Shaping a nanobody against an AbiEi antitoxin

This site posed a problem of mixed chemistry: leucine and isoleucine side chains lay between charged helical residues and a polar loop. Covering hydrocarbon is generally favorable, but a binder must also replace the hydrogen bonds that nearby polar groups lose when water is displaced. The target was an AbiEi antitoxin, a transcriptional regulator of a type IV toxin-antitoxin system from Bacteroidota. All structures and binding outcomes here were computed, and none was measured.

Target sequence: MESVENKIISYIKRKPKGELLFAEDFIAFADTKRINKALERLHDRKQLTRMAMGIYTRPKEDPVVGKVLPTVEQVARAIAKRDKARIVPTGAQALYQLGLTNQVPINVVFYTDASDRKIQVGKRKITFKKGAARNLSYKGKLSTLAIQAMKSIGKDQIRPEEIQLIRKRIEEEDPTLLQHDLRLAPAWIRILLQSKMPDHD

Starting nanobody: EVQLVESGGGLVQAGGSLRLSCAASGFTSNYNLMYWYRQAPGKQRVVVASILNPDVTSYSNSVKGRFTISRDNAKNTVYLQMNSLKPEDTAVYYCARRIFTDDNKGFHWGQGTQVTVSS

Folding the sequences together gives this model.
């Protein structure tokens, strides 16, 4: 009878390096306790890197920089995909993804249509907050980020230069999706993003 | 600790030029939204210029075409080149870093440098 560890090794070798692996992916091989123990042993032997509780990867290797690990954002998206949940970045994460800052958030926050969760990933944390249906109903990728970033900054704190940067970022959005999303946005966001200033070319 | 230190202010005649410098420490300024603000006597502090990443800049209408914001990544320093200065440009000029944390959407401010433009 092949060991649980050897079954896991055979499975993971068929996957690309850098792919995220969940303990639940192996439930056909053994009970949860035996799977977790085998994964811990593979981690201790440096055959896997633990990203979070129950979440592992075989890291890519770069000859200059060494291990290349999945990002915290990639861990969050893999969790959402497995749970068949929609997630939308908000807070500092939305600002980062939109490009208003390059400061990497310590707390990576998403609205979700699934349960509230907090997952520790090294020194950083993923927070899924169950969101109102409105926050999960936006259709445009860039328009969603813009609306969430503006909500995070707030009406009283947002600067005109930040509005200009946000407008520049959403120029690549499909105009139909942008119009749909602006009708769902808070009125102050809709007014600021929907208005056209004369171009002076 | 985060520190912003302005320099390059002084007294200059109208039509003249000054170059302000903002030396940053405790963070990498080229990855942050950085501002120059000014505060004229008896007035509120107002934005002059901003820079995010090497190519994205913005200016207030009162300084467009006369002032240029720039960055030297090797020196971790932000500059404001001020040309064709007018008496109405007289102010304390502040360098600022925009803060985007969940708890704080404010600024880290420098101490300011005085610019005085005489007639």
């Amino acid at each position: 009878m092949e060991s649980v560890e050897n079954k896991i090794i055979s499975y993971i070798k068929r996957k690309p390096k850098g792919e995220l692996l969940f303990a639940e992916d192996f439930i056909a091989f053994a009970d949860t306790k035996r799977i977790n123990k085998a994964l811990e042993r593979l981690h201790d032997r440096k055959q896997l890197t633990r990203m979070a509780m129950g979440i592992y990867t075989r890291p890519k290797e770069d000859p200059v920089v060494g291990k290349v690990l999945p990002t915290v954002e990639q861990v969050a998206r893999a969790i959402a995909k497995r749970d068949k949940a929609r997630i939308v970045p908000t807070g500092a994460q939305a600002l980062y993804q939109l490009g208003l800052t390059n400061q990497v958030p310590i707390n990576v926050v998403f609205y979700t249509d699934a349960s509230d969760r907090k997952i520790q990933v090294g020194k950083r944390k993923i927070t899924f907050k169950k969101g109102a249906a409105r926050n999960l109903s936006y259709k445009g990728k860039l328009s969603t980020l813009a609306i969430q970033a503006m909500k995070s900054i707030g009406k009283d704190q947002i600067r005109p230069e930040e509005i200009q940067l946000i407008r520049k970022r959403i120029e690549e959005e499909d105009p139909t999706l942008l119009q749909h999303d602006l009708r769902l946005a808070p009125a102050w966001i809709r007014i600021l993003l929907q208005s056209k200033m004369p171009d002076h070319d | 600790e985060v520190q912003l230190v302005e320099s390059g202010g002084g007294l200059v005649q109208a039509g003249g030029s000054l170059r302000l410098s903002c030396a940053a420490s405790g963070f990498t300024s080229n990855y942050n939204l950085m501002y120059w603000y000014r505060q004229a006597p008896g007035k509120q502090r107002v934005v002059v210029a901003s820079i995010l990443n090497p190519d994205v800049t913005s200016y207030s209408n009162s300084v467009k075409g006369r002032f240029t914001i720039s960055r030297d990544n090797a020196k971790n320093t932000v500059y404001l080149q001020m040309n064709s200065l007018k008496p109405e440009d007289t102010a304390v000029y502040y360098c600022a870093r925009r803060i985007f944390t969940d708890d704080n959407k404010g600024f880290h401010w420098g101490q300011g440098t005085q610019v005085t433009v005489s007639s």

Numbering ran sequentially along each chain, not by an antibody scheme, and mutations were always in the binder. At the start, binder Phe100 lay against target Leu95, Leu100 and Ile153, among others. Binder Arg98 formed a salt bridge with target Glu162 and a hydrogen bond to the backbone of target Gln157, while binder Tyr35 touched target Glu161 and hydrogen-bonded to Glu162. Each design was built from, and compared with, the best design so far.

Tyr31Phe + Ser58Asp + Ile99Pro + Phe100Tyr reduced predicted binding. No reliable complex emerged. Proline may have distorted the binder's CDR3 loop, but its effect could not be separated from the others.

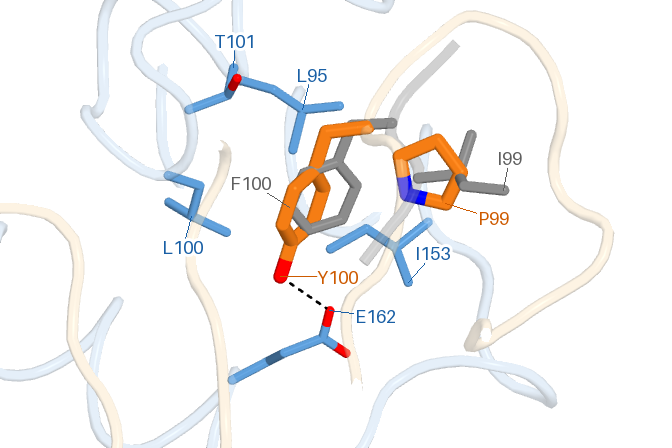
Phe100Tyr and Ile99Pro near target Leu95, Leu100 and Ile153, with old side chains gray, new ones orange and target residues blue. Only one of the repeated predictions is pictured each time, with dashes for its possible hydrogen bonds; the text goes by what most predictions agree on, which may be fewer bonds.

Asn32Ser + Tyr35Lys + Arg98Tyr + Phe100Tyr was inferior by the score, and its placement was uncertain. Both polar partners of target Glu162 had been replaced, a plausible cost.

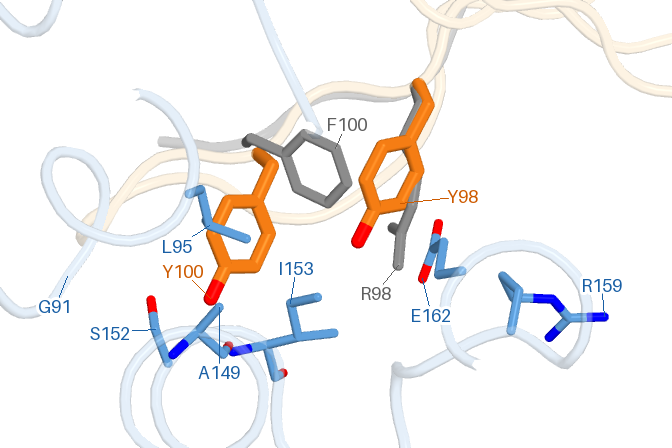
Phe100Tyr and Arg98Tyr, laid onto the earlier pose, near target Ile153, Arg159 and Glu162.

With Arg98Tyr + Asp102Val, the modelled interaction got weaker, and no clear pose formed. Tyrosine could not preserve the salt bridge, and valine's side chain could not replace the aspartate's hydrogen bond to the backbone of target Ala92. Either loss may have mattered.

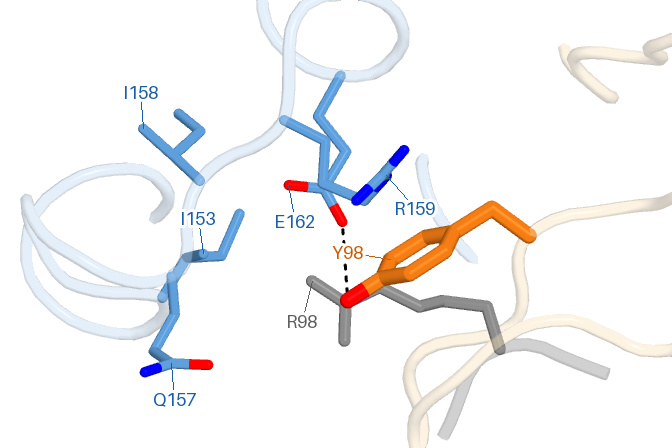
Arg98Tyr beside target Gln157, Arg159 and Glu162.

Asn32Arg + Leu52Phe + Arg98Lys + Phe100His was expected to hurt. The binder could not be placed reliably. Besides losing Arg98, it had altered two side chains that covered target leucines, which perhaps disturbed the hydrophobic fit.

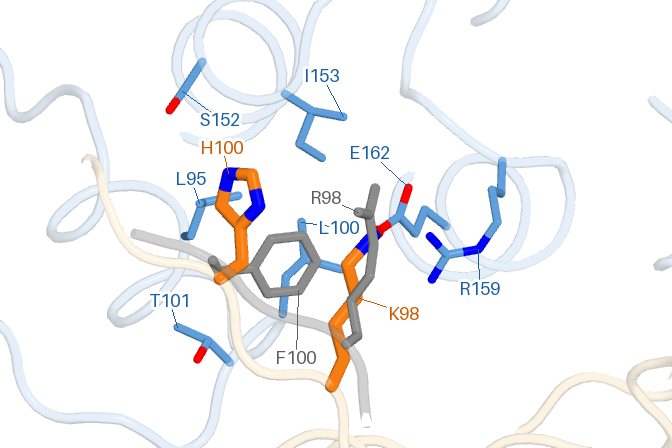
Phe100His and Arg98Lys near target Leu95, Ile153 and Glu162.

Tyr31Ser + Asn32Gln + Arg98Trp + Lys105Tyr lowered predicted binding and left the pose unresolved. Two flexible, positive side chains had become bulky rings, neither able to balance the charge of target Glu162.

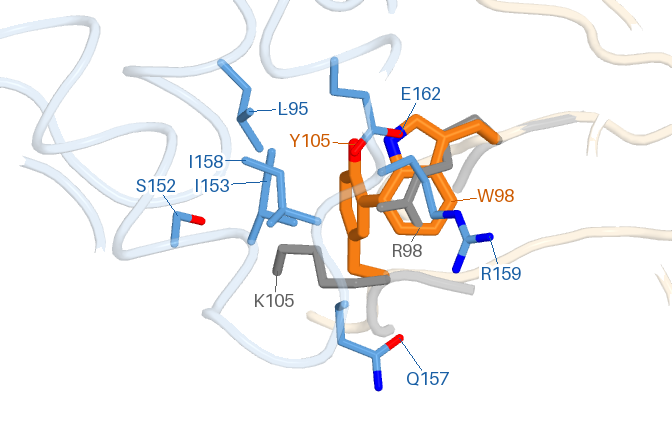
Arg98Trp and Lys105Tyr, laid onto the earlier pose, near target Ile153, Gln157 and Glu162.

Tyr35Arg + Ser50Arg + Ser58Lys + Lys105Trp weakened the modelled interaction. Three positions near target Glu161 became positive, yet no dependable complex resulted. The long, like-charged side chains may have crowded or repelled one another.

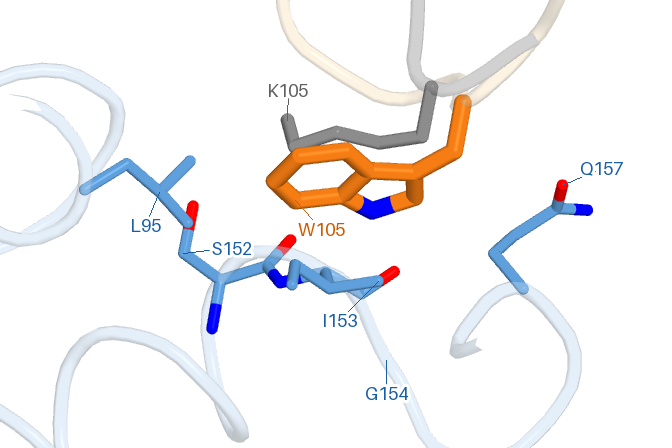
Lys105Trp, laid onto the earlier pose, near target Ser152, Ile153 and Gln157.

Asn32Gly improved predicted binding and was carried forward. The asparagine in CDR1 had hydrogen-bonded to target Gln103, whereas glycine only grazed target Leu100, Thr101 and Asn102. Elsewhere, the backbone of binder Asn61 gained a hydrogen bond to target Asp201. Removing the side chain may have let the nanobody settle in a way that outweighed the lost bond.

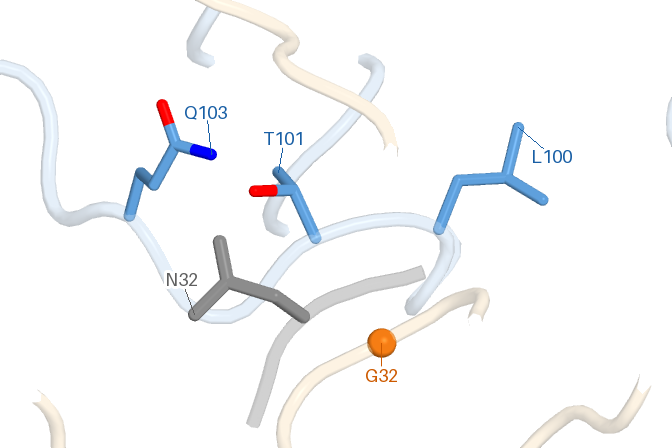
Asn32Gly beside target Leu100, Thr101 and Gln103.

Asp102Ile + Lys105Ser was inferior by the score. The hydrogen bond to target Ala92 and the lysine's contacts with target Ser152 and Ile153 disappeared, and neither replacement found a lasting partner. Gains elsewhere, including a backbone hydrogen bond between binder Leu33 and target Leu100, apparently did not compensate.

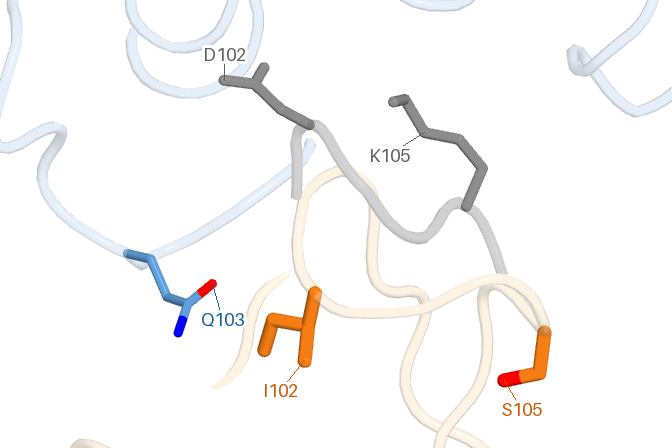
Lys105Ser and Asp102Ile with target Gln103, the old binder laid onto the new pose.

Ser58Asp + Phe100Leu strengthened the modelled interaction and became the best design so far. In CDR2, position 58 traded a hydrogen bond to target Gln164 for a salt bridge with target Lys168, a hydrogen bond to target His200 and contact with target Leu165. The new leucine still covered target Leu95, Leu100 and Ile153, and binder Leu33 gained a backbone hydrogen bond with target Leu100. Charge pairing, reduced bulk or both could have been responsible.

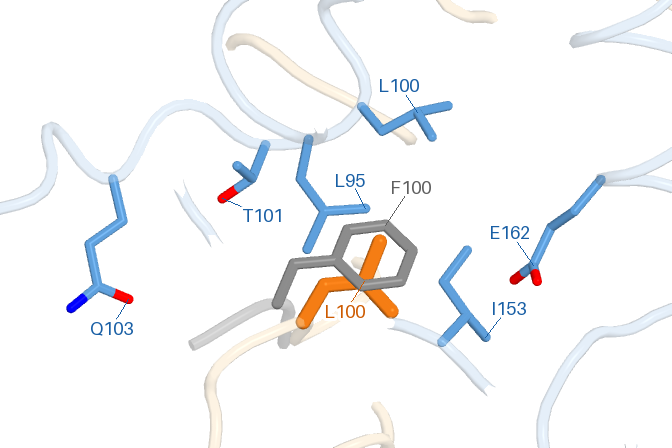
Phe100Leu among target Leu95, Leu100 and Ile153.

Predicted binding fell sharply with Tyr31Phe + Gly32Tyr + Tyr35Ala + Arg98Pro. Stripped of both side chains that bonded to target Glu162, the nanobody adopted a different pose, near target Ile191 and Leu192.

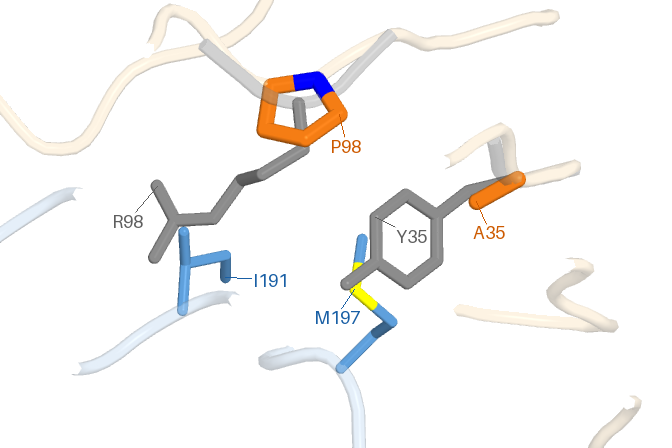
Arg98Pro and Tyr35Ala with target Ile191 and Met197, the old binder laid onto the new pose.

Leu100Tyr reduced predicted binding. The tyrosine gained a hydrogen bond to target Glu162 but lost contact with target Leu100, and binder Leu33 lost its backbone bond and packing with that same leucine. The larger ring may have held CDR1 away from the target loop.

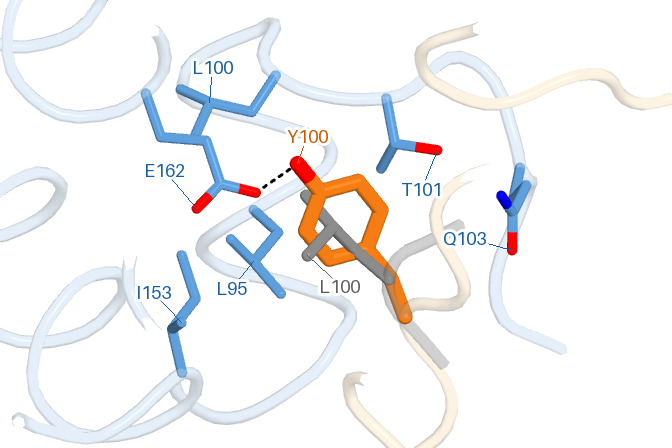
Leu100Tyr among target Leu95, Leu100, Ile153 and Glu162.

Val56Ile left predicted binding essentially unchanged and was not kept. Isoleucine retained contact with target Leu165 and also reached target Lys168 and Arg169, but binder Asn61 lost its hydrogen bond to target Asp199, possibly offsetting the gain.

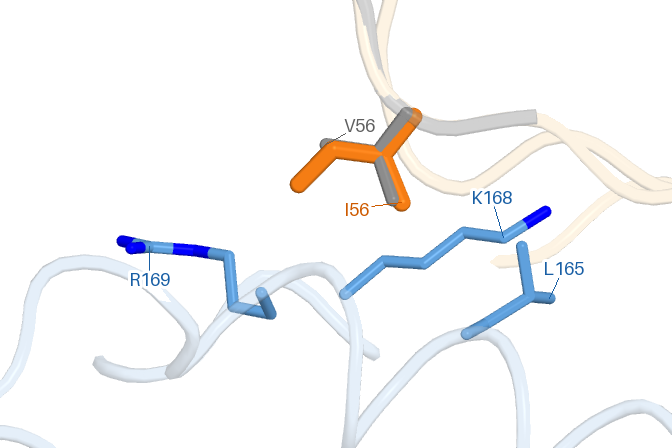
Val56Ile beside target Leu165, Lys168 and Arg169.

Leu33Ile was about equal by the score and was set aside. Isoleucine still lay against target Leu100 and Glu162, though without the backbone hydrogen bond or the contact with target Leu165. The position seemed to tolerate either branching pattern.

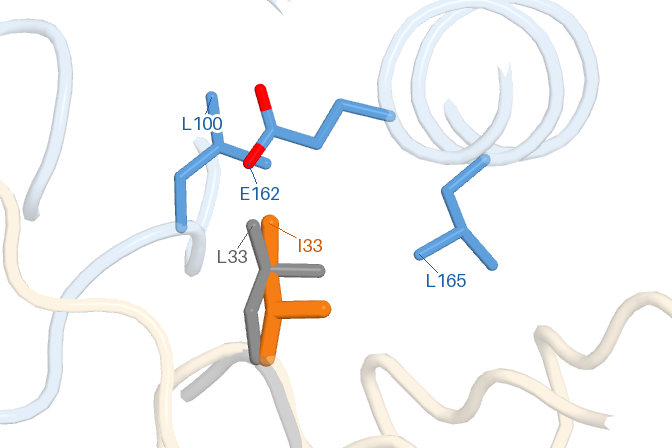
Leu33Ile beside target Leu100, Glu162 and Leu165.

Arg98Lys made the modelled interaction far weaker, with no trustworthy pose. Since lysine kept the positive charge, charge alone appeared insufficient. Arginine's longer reach and flat, multi-donor guanidinium group probably allowed it to engage target Glu162 and the Gln157 backbone together.

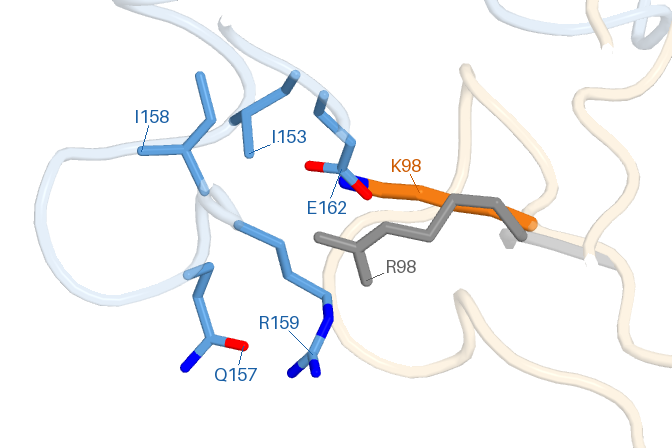
Arg98Lys, laid onto the earlier pose, near target Gln157 and Glu162.

Tyr31Phe + Gly32Leu + Asp58Tyr + Leu100Phe was expected neither to help nor to hurt appreciably, and was not adopted. The nanobody moved to target Lys60, Val65 and Val68, so the tie said little about how these side chains suited the original site.

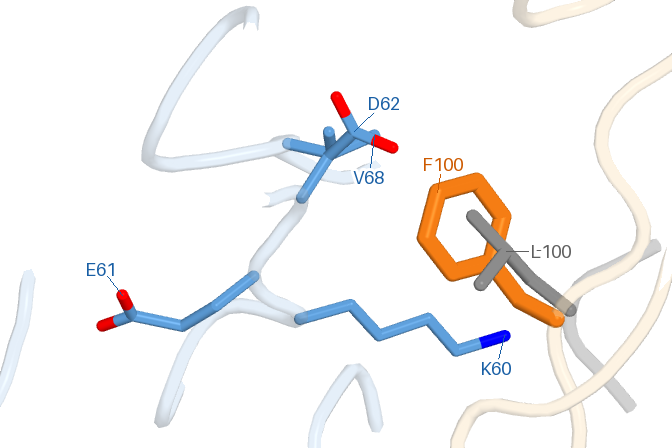
Leu100Phe with target Lys60 and Val68, the old binder laid onto the new pose.

Ser29Phe + Tyr31Asn + Leu33Ile + Leu100Gly was superior by the score and was kept. The new residues at 29, 31 and 100 only brushed the target. Binder Ile33, however, paired its backbone with that of target Gly99 while covering target Leu100 and Leu165. Binder Phe27 reached target Asn102, and binder Arg97 hydrogen-bonded to target Gln103, although binder Tyr35 lost its bond to target Glu162. Less bulk at 31 and 100 may have let the loops fit together more closely, but no single mutation could be credited.

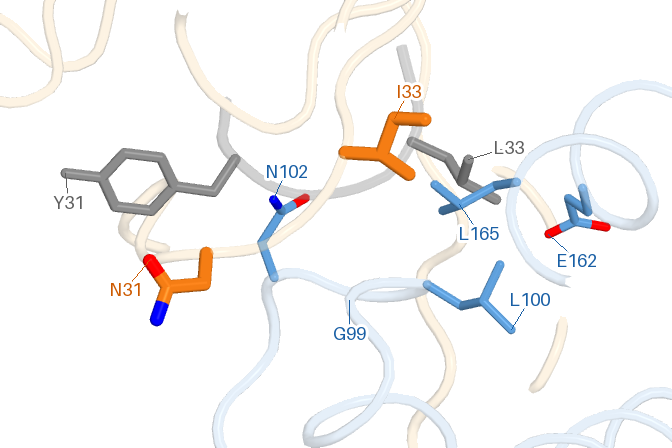
Leu33Ile and Tyr31Asn near target Gly99, Leu100, Asn102 and Leu165.

Tyr35Asn + Arg98Tyr greatly reduced predicted binding, and no convincing complex formed. The ring against target Glu161 was gone, as was the arginine paired with target Glu162. Losing the arginine could have sufficed, given the Arg98Lys result.

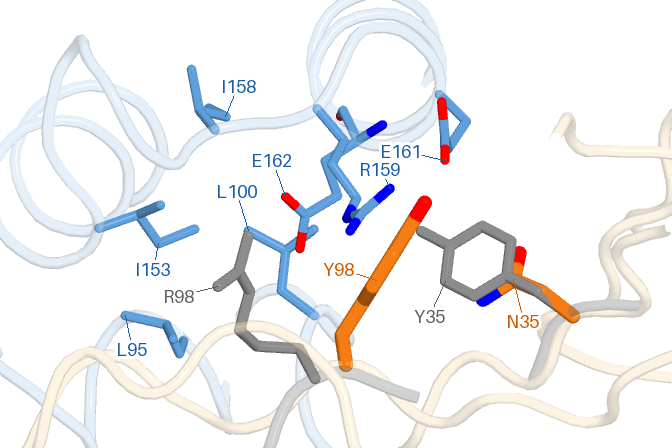
Arg98Tyr and Tyr35Asn, laid onto the earlier pose, near target Arg159, Glu161 and Glu162.

Thr101Val + Phe107Ser was expected to hurt badly, and its pose was uncertain. The threonine had rested against target Gln103 and the phenylalanine against target Arg159. Aromatic rings often pair well with arginine, so losing the ring was a plausible cause, though neither mutation was tested alone.

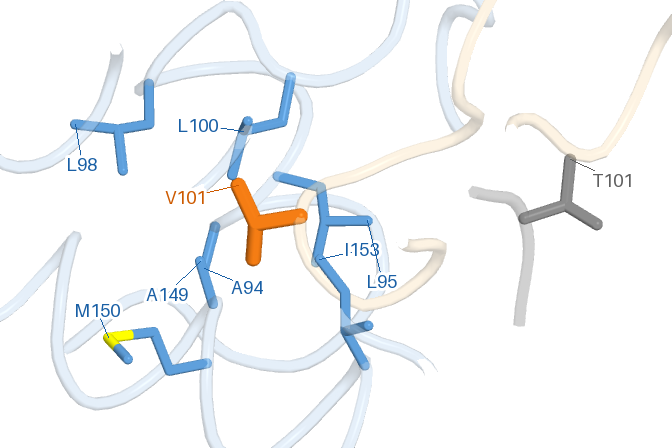
Thr101Val, laid onto the earlier pose, near target Leu95, Leu100 and Ile153.

The best design overall carried Ser29Phe + Tyr31Asn + Asn32Gly + Leu33Ile + Ser58Asp + Phe100Gly. Its predicted binding was far better than that of the start, and its interface was modelled with moderate confidence.

Final nanobody: EVQLVESGGGLVQAGGSLRLSCAASGFTFNNGIMYWYRQAPGKQRVVVASILNPDVTDYSNSVKGRFTISRDNAKNTVYLQMNSLKPEDTAVYYCARRIGTDDNKGFHWGQGTQVTVSS

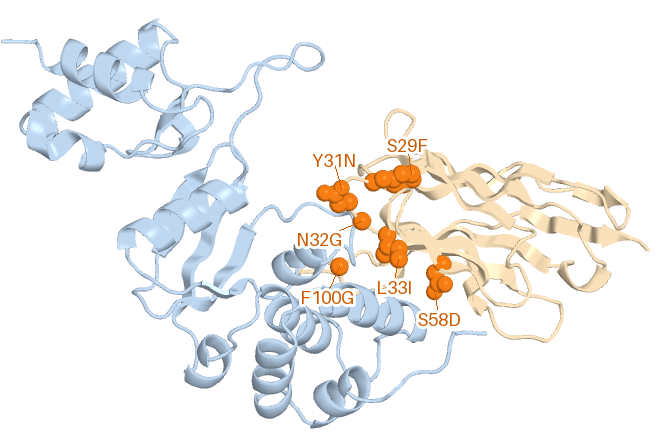
The final complex, with the target pale blue, the binder pale orange and side chains that differ from the start as orange spheres.

Above all, the predictions favored arginine at binder position 98, facing target Glu162 and the Gln157 backbone. Every design that replaced it fared worse, even with lysine. They also favored glycine at 32 and accepted leucine or isoleucine at 33 against the target's leucines. At binder position 100, leucine was preferred to tyrosine, and glycine succeeded in combination with other mutations. Aspartate at 58 accompanied a gain, although its salt bridge was not among the final contacts.

On the weaker evidence of combined mutations, the predictions supported keeping binder Tyr35 against target Glu161, binder Phe107 against target Arg159, and the polar CDR3 residues Thr101, Asp102 and Lys105. They argued against clustering positive charges near target Glu161 or adding bulk at 100 for one extra hydrogen bond. The favored binder combined a precisely placed arginine with loops that lay close enough to hydrogen-bond through their backbones to the target loop running from Gly99 to Gln103.